Designing a helical minibinder against a sponge death domain

A surface that mixes hydrophobic and charged side chains poses a chemical problem: a binder must cover the nonpolar patches without leaving the neighbouring charges stranded. The site studied here, on a death domain-containing protein from Amphimedon queenslandica, was of this kind, with aromatic and aliphatic residues lying among aspartates and a lysine.

Target sequence: MAAITTKSQKLDIKDLCEILDLLKRHGYSGTSYYDLGLYLGLFPGTLDVIKDNNKGDVSSGLRECLKAWLQQSDDAKSVGLPSYYSLIQALRKMGENAVADGIDRQ

Starting binder: MSEEERRREKRIRKLRRFMKIYVGWIRRGIREIREEGDKMSEEELRFEIGQIKSFTRMYASAAEAVKRELQ

Computed backbone of the complex, before any changes:
Amino acid sequence: MAAITTKSQKLDIKDLCEILDLLKRHGYSGTSYYDLGLYLGLFPGTLDVIKDNNKGDVSSGLRECLKAWLQQSDDAKSVGLPSYYSLIQALRKMGENAVADGIDRQ
Amino acid sequence: MSEEERRREKRIRKLRRFMKIYVGWIRRGIREIREEGDKMSEEELRFEIGQIKSFTRMYASAAEAVKRELQ
């Protein structure tokens, strides 16, 4: 009951570590973080900078992508305020259904 | 062809690639609302509409950028 209502609750930068832990626990490799960012409302320009600054380090790129999303960069606010619901839906649209299902069951 | 023309063509190819991606994602969002909208919660519907709006803005921005590059 309480877990379902928390998924719509707004997330911010303080939640970054928990989000990363949940993604890792449920098998998200992070290699597709660029597309994840797009589905969360981030612009290609933002994601290109993150990718260039974190070449060869997928974990750092994912962290910076989620950080930008949690800070409501670009269109992230317009797509929907950051929440576990938004993250789960973005993951499903990318075809990461097992990851999304895992986080959704928490 | 000049180096500047080569870089311009590269920018246009990237923009057109993203325009194609955005169209695909917009079409999927519209299909999901059309086929499942009566079963969606208010939150699910808001998220799908929000994504469609965002991808449409991104498409329009990319299209304008292509137009400027071709002038």
């Amino acid at each position: 009951m309480a877990a379902i209502t928390t998924k719509s609750q707004k997330l911010d930068i303080k939640d970054l570590c928990e989000i990363l832990d949940l993604l890792k626990r449920h098998g998200y490799s992070g290699t597709s973080y660029y597309d994840l960012g797009l589905y969360l409302g981030l612009f290609p320009g933002t994601l290109d900078v993150i990718k260039d600054n974190n070449k060869g380090d997928v974990s750092s790129g994912l962290r910076e992508c989620l950080k930008a999303w949690l800070q409501q960069s670009d269109d992230a606010k317009s797509v929907g305020l950051p929440s576990y619901y938004s993250l789960i839906q973005a993951l499903r649209k990318m075809g990461e259904n097992a990851v999304a299902d895992g986080i959704d069951r928490q | 062809m000049s180096e500047e023309e080569r870089r311009r063509e590269k920018r246009i190819r990237k923009l057109r690639r993203f325009m194609k991606i955005y169209v695909g994602w917009i079409r999927r969002g519209i299909r999901e609302i059309r086929e499942e909208g009566d079963k969606m919660s208010e939150e699910e519907l808001r998220f799908e509409i929000g994504q469609i709006k965002s991808f449409t803005r991104m498409y329009a921005s990319a299209a304008e950028a292509v137009k400027r590059e071709l002038q």

The 71-residue binder met the target with two helices. Helix 1 ran past target Y34, Y39, P44 and D48, helix 2 covered target F43, D75, V79 and Y85, and both reached target K93. All structures and effects on binding reported here were computed, with a score for the interface standing in for experiment. Each candidate was made by mutating the incumbent, the best binder up to that point, and was compared with it.

1. The first candidate was W25Y + R46L. In helix 1, W25 lay against target L38 and Y39 and hydrogen-bonded to the latter; R46, in helix 2, only grazed target V79. The candidate was inferior by the score. No reliable complex was predicted, so neither mutation could be singled out.

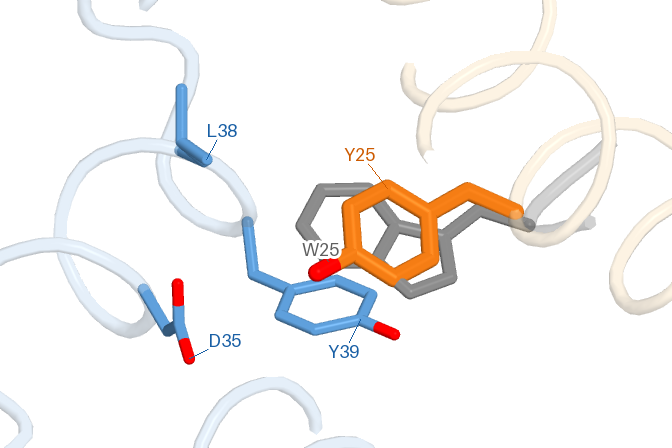
W25Y near target D35, L38 and Y39, with the old side chain gray, the new one orange and target residues blue. These views use one predicted model apiece and draw its polar contacts as dashes; the description keeps to bonds found in a majority of the models.

2. E43R + E48I replaced two acids in helix 2. E43 hydrogen-bonded to target S8 and rested on target Y85, while E48 formed a salt bridge with target K93. The score favored the incumbent. The binding mode became uncertain, plausibly because these polar anchors were removed.

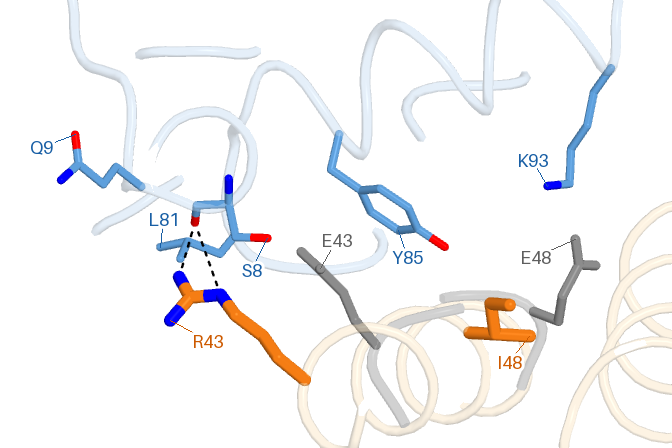
E43R + E48I with target S8, Q9, Y85 and K93.

3. S54H + R57N altered the helix 2 residues that held target D75, by a hydrogen bond and a salt bridge respectively. The score was essentially unchanged, and the incumbent stayed. H54 kept a hydrogen bond to the aspartate, added one to the target L38 backbone and packed against target G41, F43 and V79, but N57 hardly reached the aspartate. Gains and losses may have cancelled.

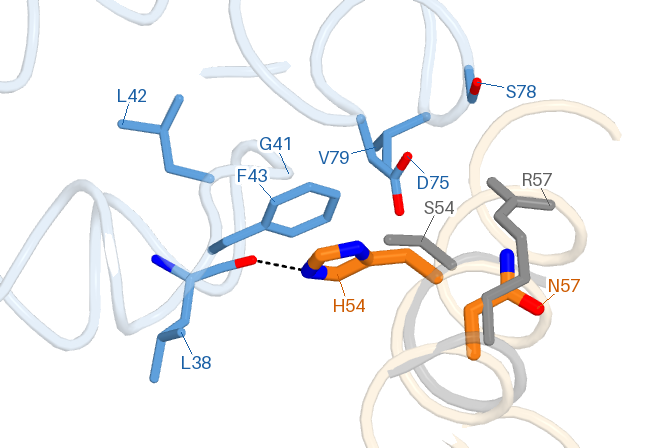
S54H + R57N among target L38, G41, F43, D75 and V79.

4. In R28K + E44R, the original helix 1 arginine hydrogen-bonded to target Y39 and the target K93 backbone, and E44 leaned on target Y85. This candidate was level with the incumbent and was not retained. K28 lost those bonds, while R44 made a backbone hydrogen bond with target Y85, perhaps in compensation.

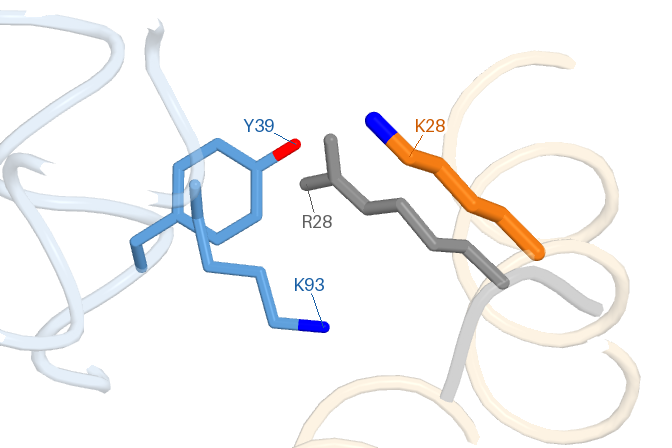
R28K beside target Y39 and K93.

5. F47L + R57A changed a helix 2 ring seated among target V79, Y85, S86 and Q89, along with the arginine paired with target D75. It proved inferior, with no dependable pose. Since the salt bridge had been dispensable in candidate 3, the smaller side chain at 47 was the likelier cause.

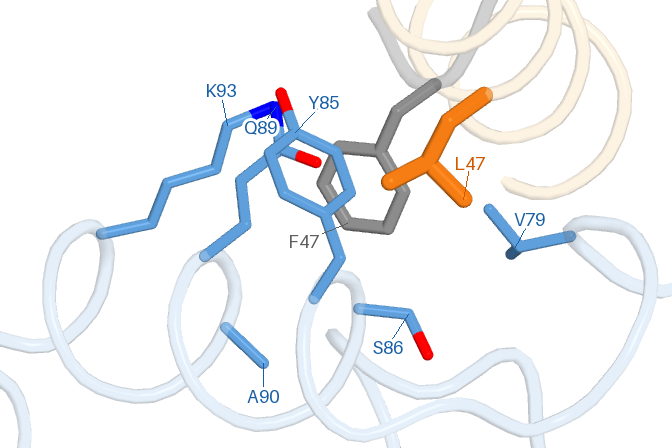
F47L with target V79, Y85, S86 and Q89.

6. F18H + Q51E came next. F18, in helix 1, contacted target Y34 and P44; Q51, in helix 2, hydrogen-bonded to the target Y39 backbone and lay against target K93. By the score, the pair was inferior. The complex could not be placed with confidence, possibly because both mutations brought greater polarity to largely nonpolar surroundings.

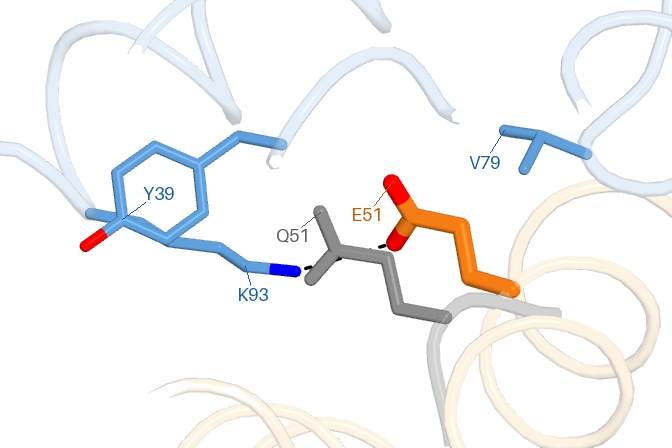
Q51E near target Y39, V79 and K93.

7. E44R + Q51L revisited the glutamate on target Y85 and the glutamine bonded to the target Y39 backbone. The candidate was superior and became the incumbent. R44 again made its backbone bond, and L51 packed against target Y39, V79 and K93. Elsewhere, W25 reached target D35 and F47 left target Y85. Hydrophobic burial of the leucine probably outweighed the lost hydrogen bond, although it was never tested alone.

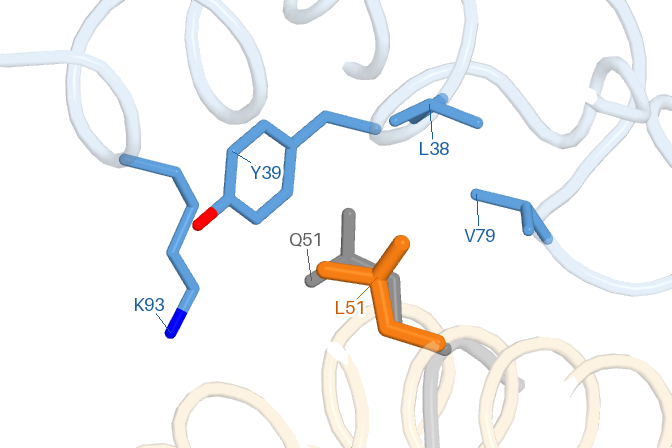
Q51L among target L38, Y39, V79 and K93.

8. W25R + I49T exchanged the tryptophan, now lying on target D35, L38 and Y39, and a helix 2 isoleucine with no persistent target contact. The score rose greatly, and both mutations were carried forward. R25 formed a salt bridge with target D35 while preserving the packing and hydrogen bond to target Y39, although F18 left target P44. As T49 made no steady contact, the likely explanation was that arginine could serve both the acid and the aromatic ring.

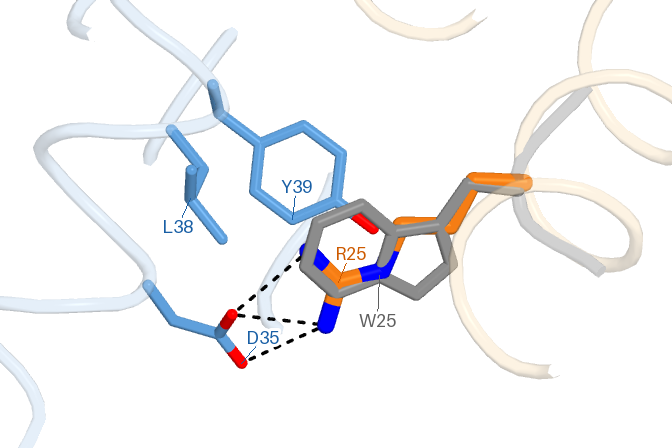
W25R with target D35, L38 and Y39.

9. R44H + F55M changed an arginine then lying near the like charge of target K93 and a helix 2 ring resting on target L38 and Y39. The result was far inferior. H44 made a backbone hydrogen bond with target Y85, but M55 found no stable contact and R28 disengaged from target K93. The flexible methionine apparently could not replace the flat ring.

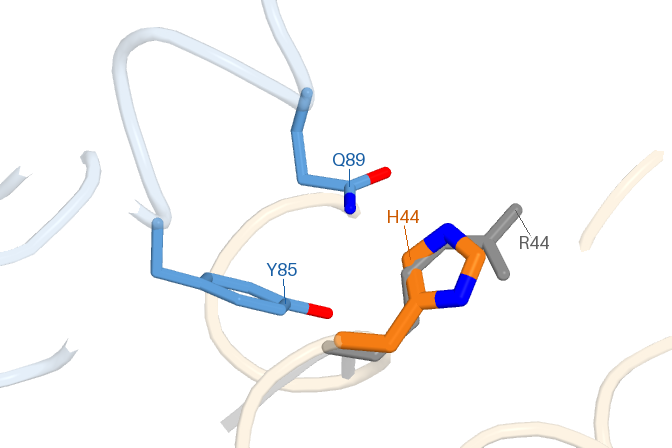
R44H beside target Y85 and Q89.

10. E43V + E48K again replaced the glutamates engaging target S8 and Y85 and target K93, respectively. The incumbent was superior by a wide margin. No credible pose emerged; valine cannot reproduce the side-chain hydrogen bond, and K48 would be expected to repel the target lysine.

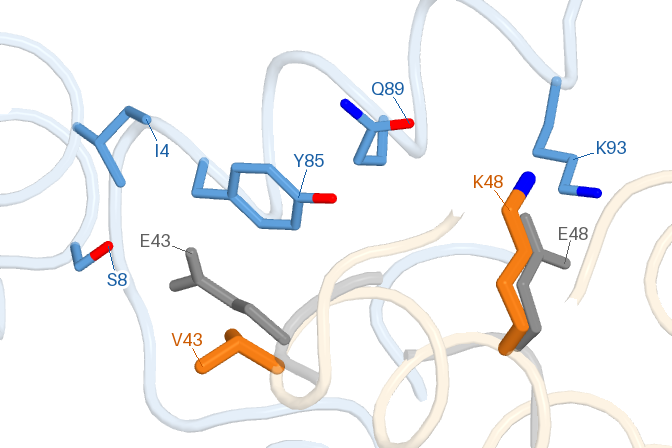
E43V + E48K laid onto the earlier design's pose, with target S8, Y85 and K93.

11. E43S + R44L shortened the partner of target S8 and Y85 and neutralized the arginine near target K93. The score fell sharply, and the binder's placement was unresolved. Serine may have been too short to stand in for glutamate, though the leucine could also have contributed.

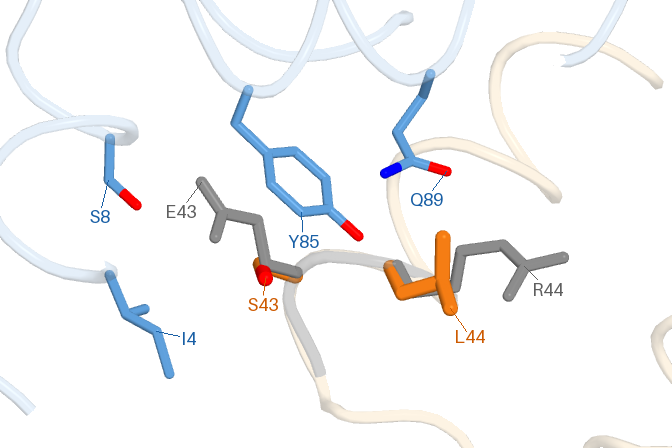
E43S + R44L on the earlier design's pose, near target S8, Y85 and Q89.

12. E43I + F55P altered that same glutamate and the ring covering target L38 and Y39. This combination was greatly inferior, without a trustworthy pose. Beyond removing those contacts, it placed a proline within helix 2, which probably distorted the backbone.

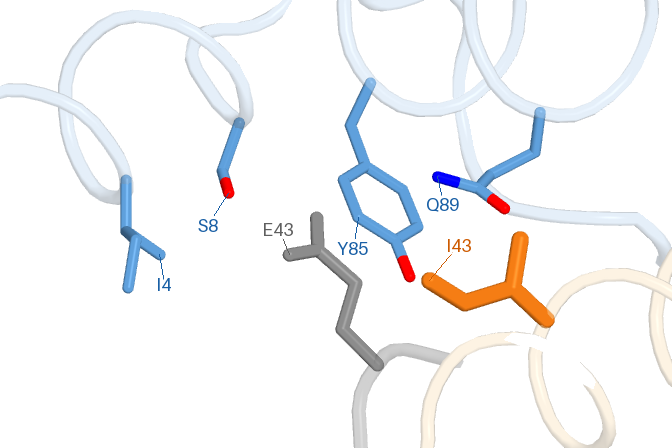
E43I superimposed on the earlier design's pose, with target S8 and Y85.

13. Y59H + S61Q concerned two residues late in helix 2, neither in steady contact with the target. The score judged the candidate superior, and it became the incumbent. H59 stayed clear of the interface, whereas Q61 packed against target F43. The longer side chain may have usefully extended the interface.

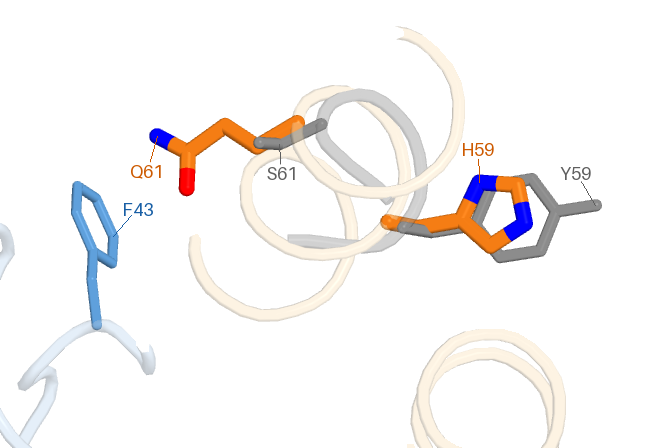
S61Q + Y59H, shown with target F43.

14. G50A + Q61R enlarged a helix 2 glycine that brushed target S78 and V79 and replaced the glutamine on target F43. It was markedly inferior. A50 contacted target V79 and R61 still met target F43, but F47 lost target K93, and M58 traded target L38 and P44 for G41. The added methyl group may have displaced a closely fitted helix, though the arginine could not be excluded.

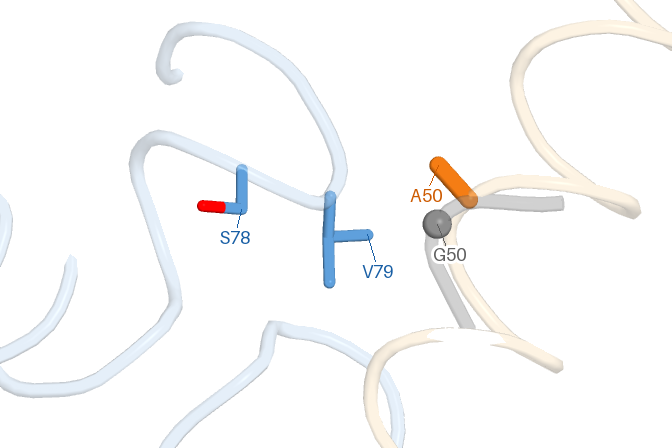
G50A facing target S78 and V79.

15. R28F + F47L changed the arginine bonded to the target K93 backbone and the ring then contacting target V79, S86, Q89, A90 and K93. The candidate scored far below the incumbent. No convincing complex was predicted, as in candidate 5, again suggesting that leucine filled this site poorly, although F28 also forfeited a hydrogen bond.

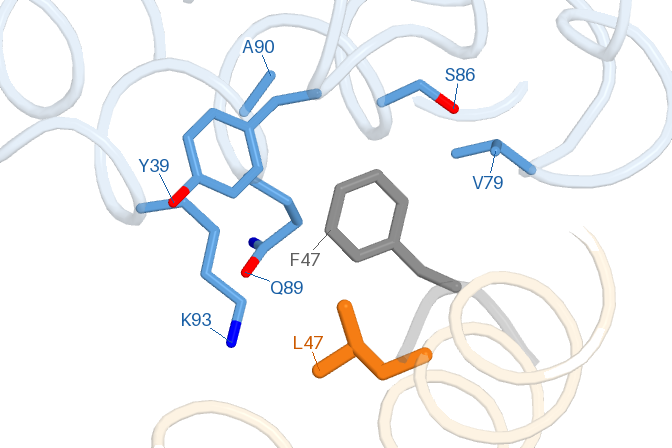
F47L laid onto the earlier design's pose, among target V79, S86, Q89, A90 and K93.

16. K14R + F55I involved a helix 1 lysine, by then only skimming target D48, and the ring on target L38 and Y39. The pair was strongly inferior. R14 held no contact and I55 scarcely met target Y39. F18 also left target Y34, and R28 and S54 lost hydrogen bonds, suggesting that the ring had helped seat both helices.

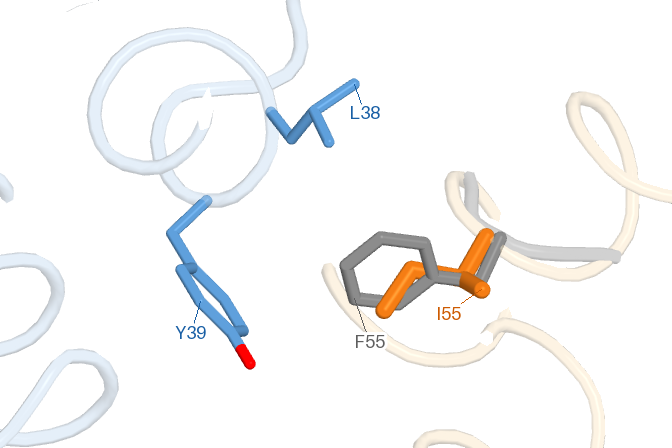
F55I beside target L38 and Y39.

17. Y22F + E69L removed the hydroxyl from a helix 1 tyrosine at the fringe of target P44 and replaced a glutamate away from the interface. This candidate was superior and took over as incumbent. F22 packed against the target proline, a natural partner for a nonpolar ring. L69 made no lasting contact, though an indirect contribution remained possible.

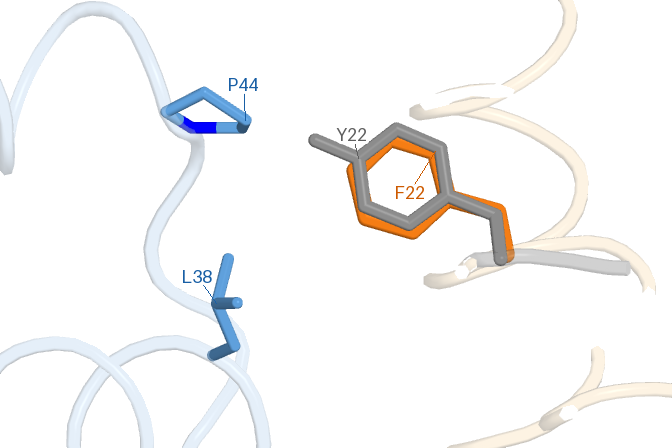
Y22F with target L38 and P44.

18. F18V + F55Y modified the rings lying on target Y34 and on target L38 and Y39, respectively. By the score it was much inferior. V18 contacted target P44 instead. Y55 hydrogen-bonded to the backbone of target L38 and Y39 but no longer packed on that tyrosine, and R25 and R28 lost their hydrogen bonds. The new bonds seemingly did not repay the disturbed packing.

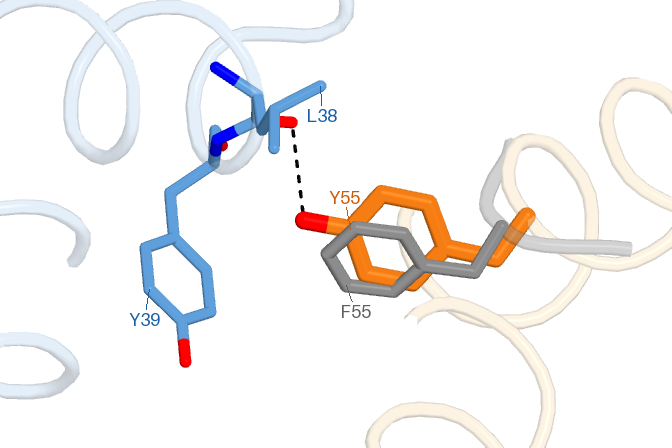
F55Y near target L38 and Y39.

Candidate 17 was the best overall, far superior to the start by the score and with a confidently predicted interface. It carried Y22F + W25R + E44R + I49T + Q51L + S61Q + Y59H + E69L.

Final binder: MSEEERRREKRIRKLRRFMKIFVGRIRRGIREIREEGDKMSEERLRFETGLIKSFTRMHAQAAEAVKRLLQ

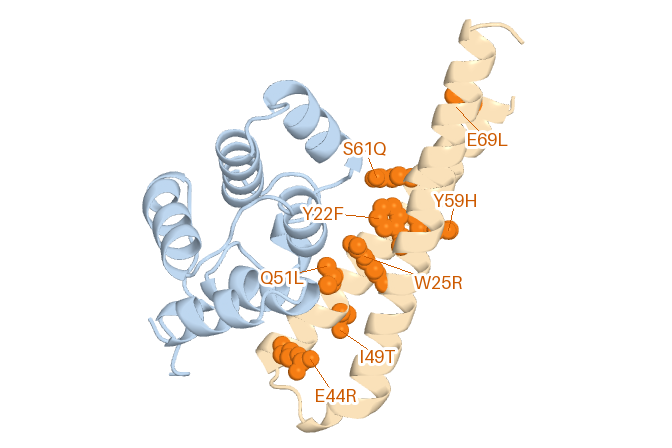
The final complex, with the target pale blue, the binder pale orange and side chains differing from the start as orange spheres.

The predictions favored a hydrophobic centre with matched charges around it, although paired mutations left individual contributions inferred. The centre comprised binder F47 against target V79, S86 and Q89, L51 between target Y39, V79 and K93, and F55 on target L38 and Y39. Binder F18, F22, M58 and Q61 extended the packing over target Y34, F43 and P44. Among polar positions, the predictions preferred arginine at 25 for target D35 and Y39, glutamate at 43 for target S8, and glutamate at 48, alongside binder E32, for target K93. Binder positions 54 and 57, facing target D75, appeared more tolerant. The predictions argued against replacing F55, even with tyrosine, shrinking F18 or F47, removing the acids at 43 and 48 or putting proline in helix 2, and, more tentatively, against adding bulk at G50.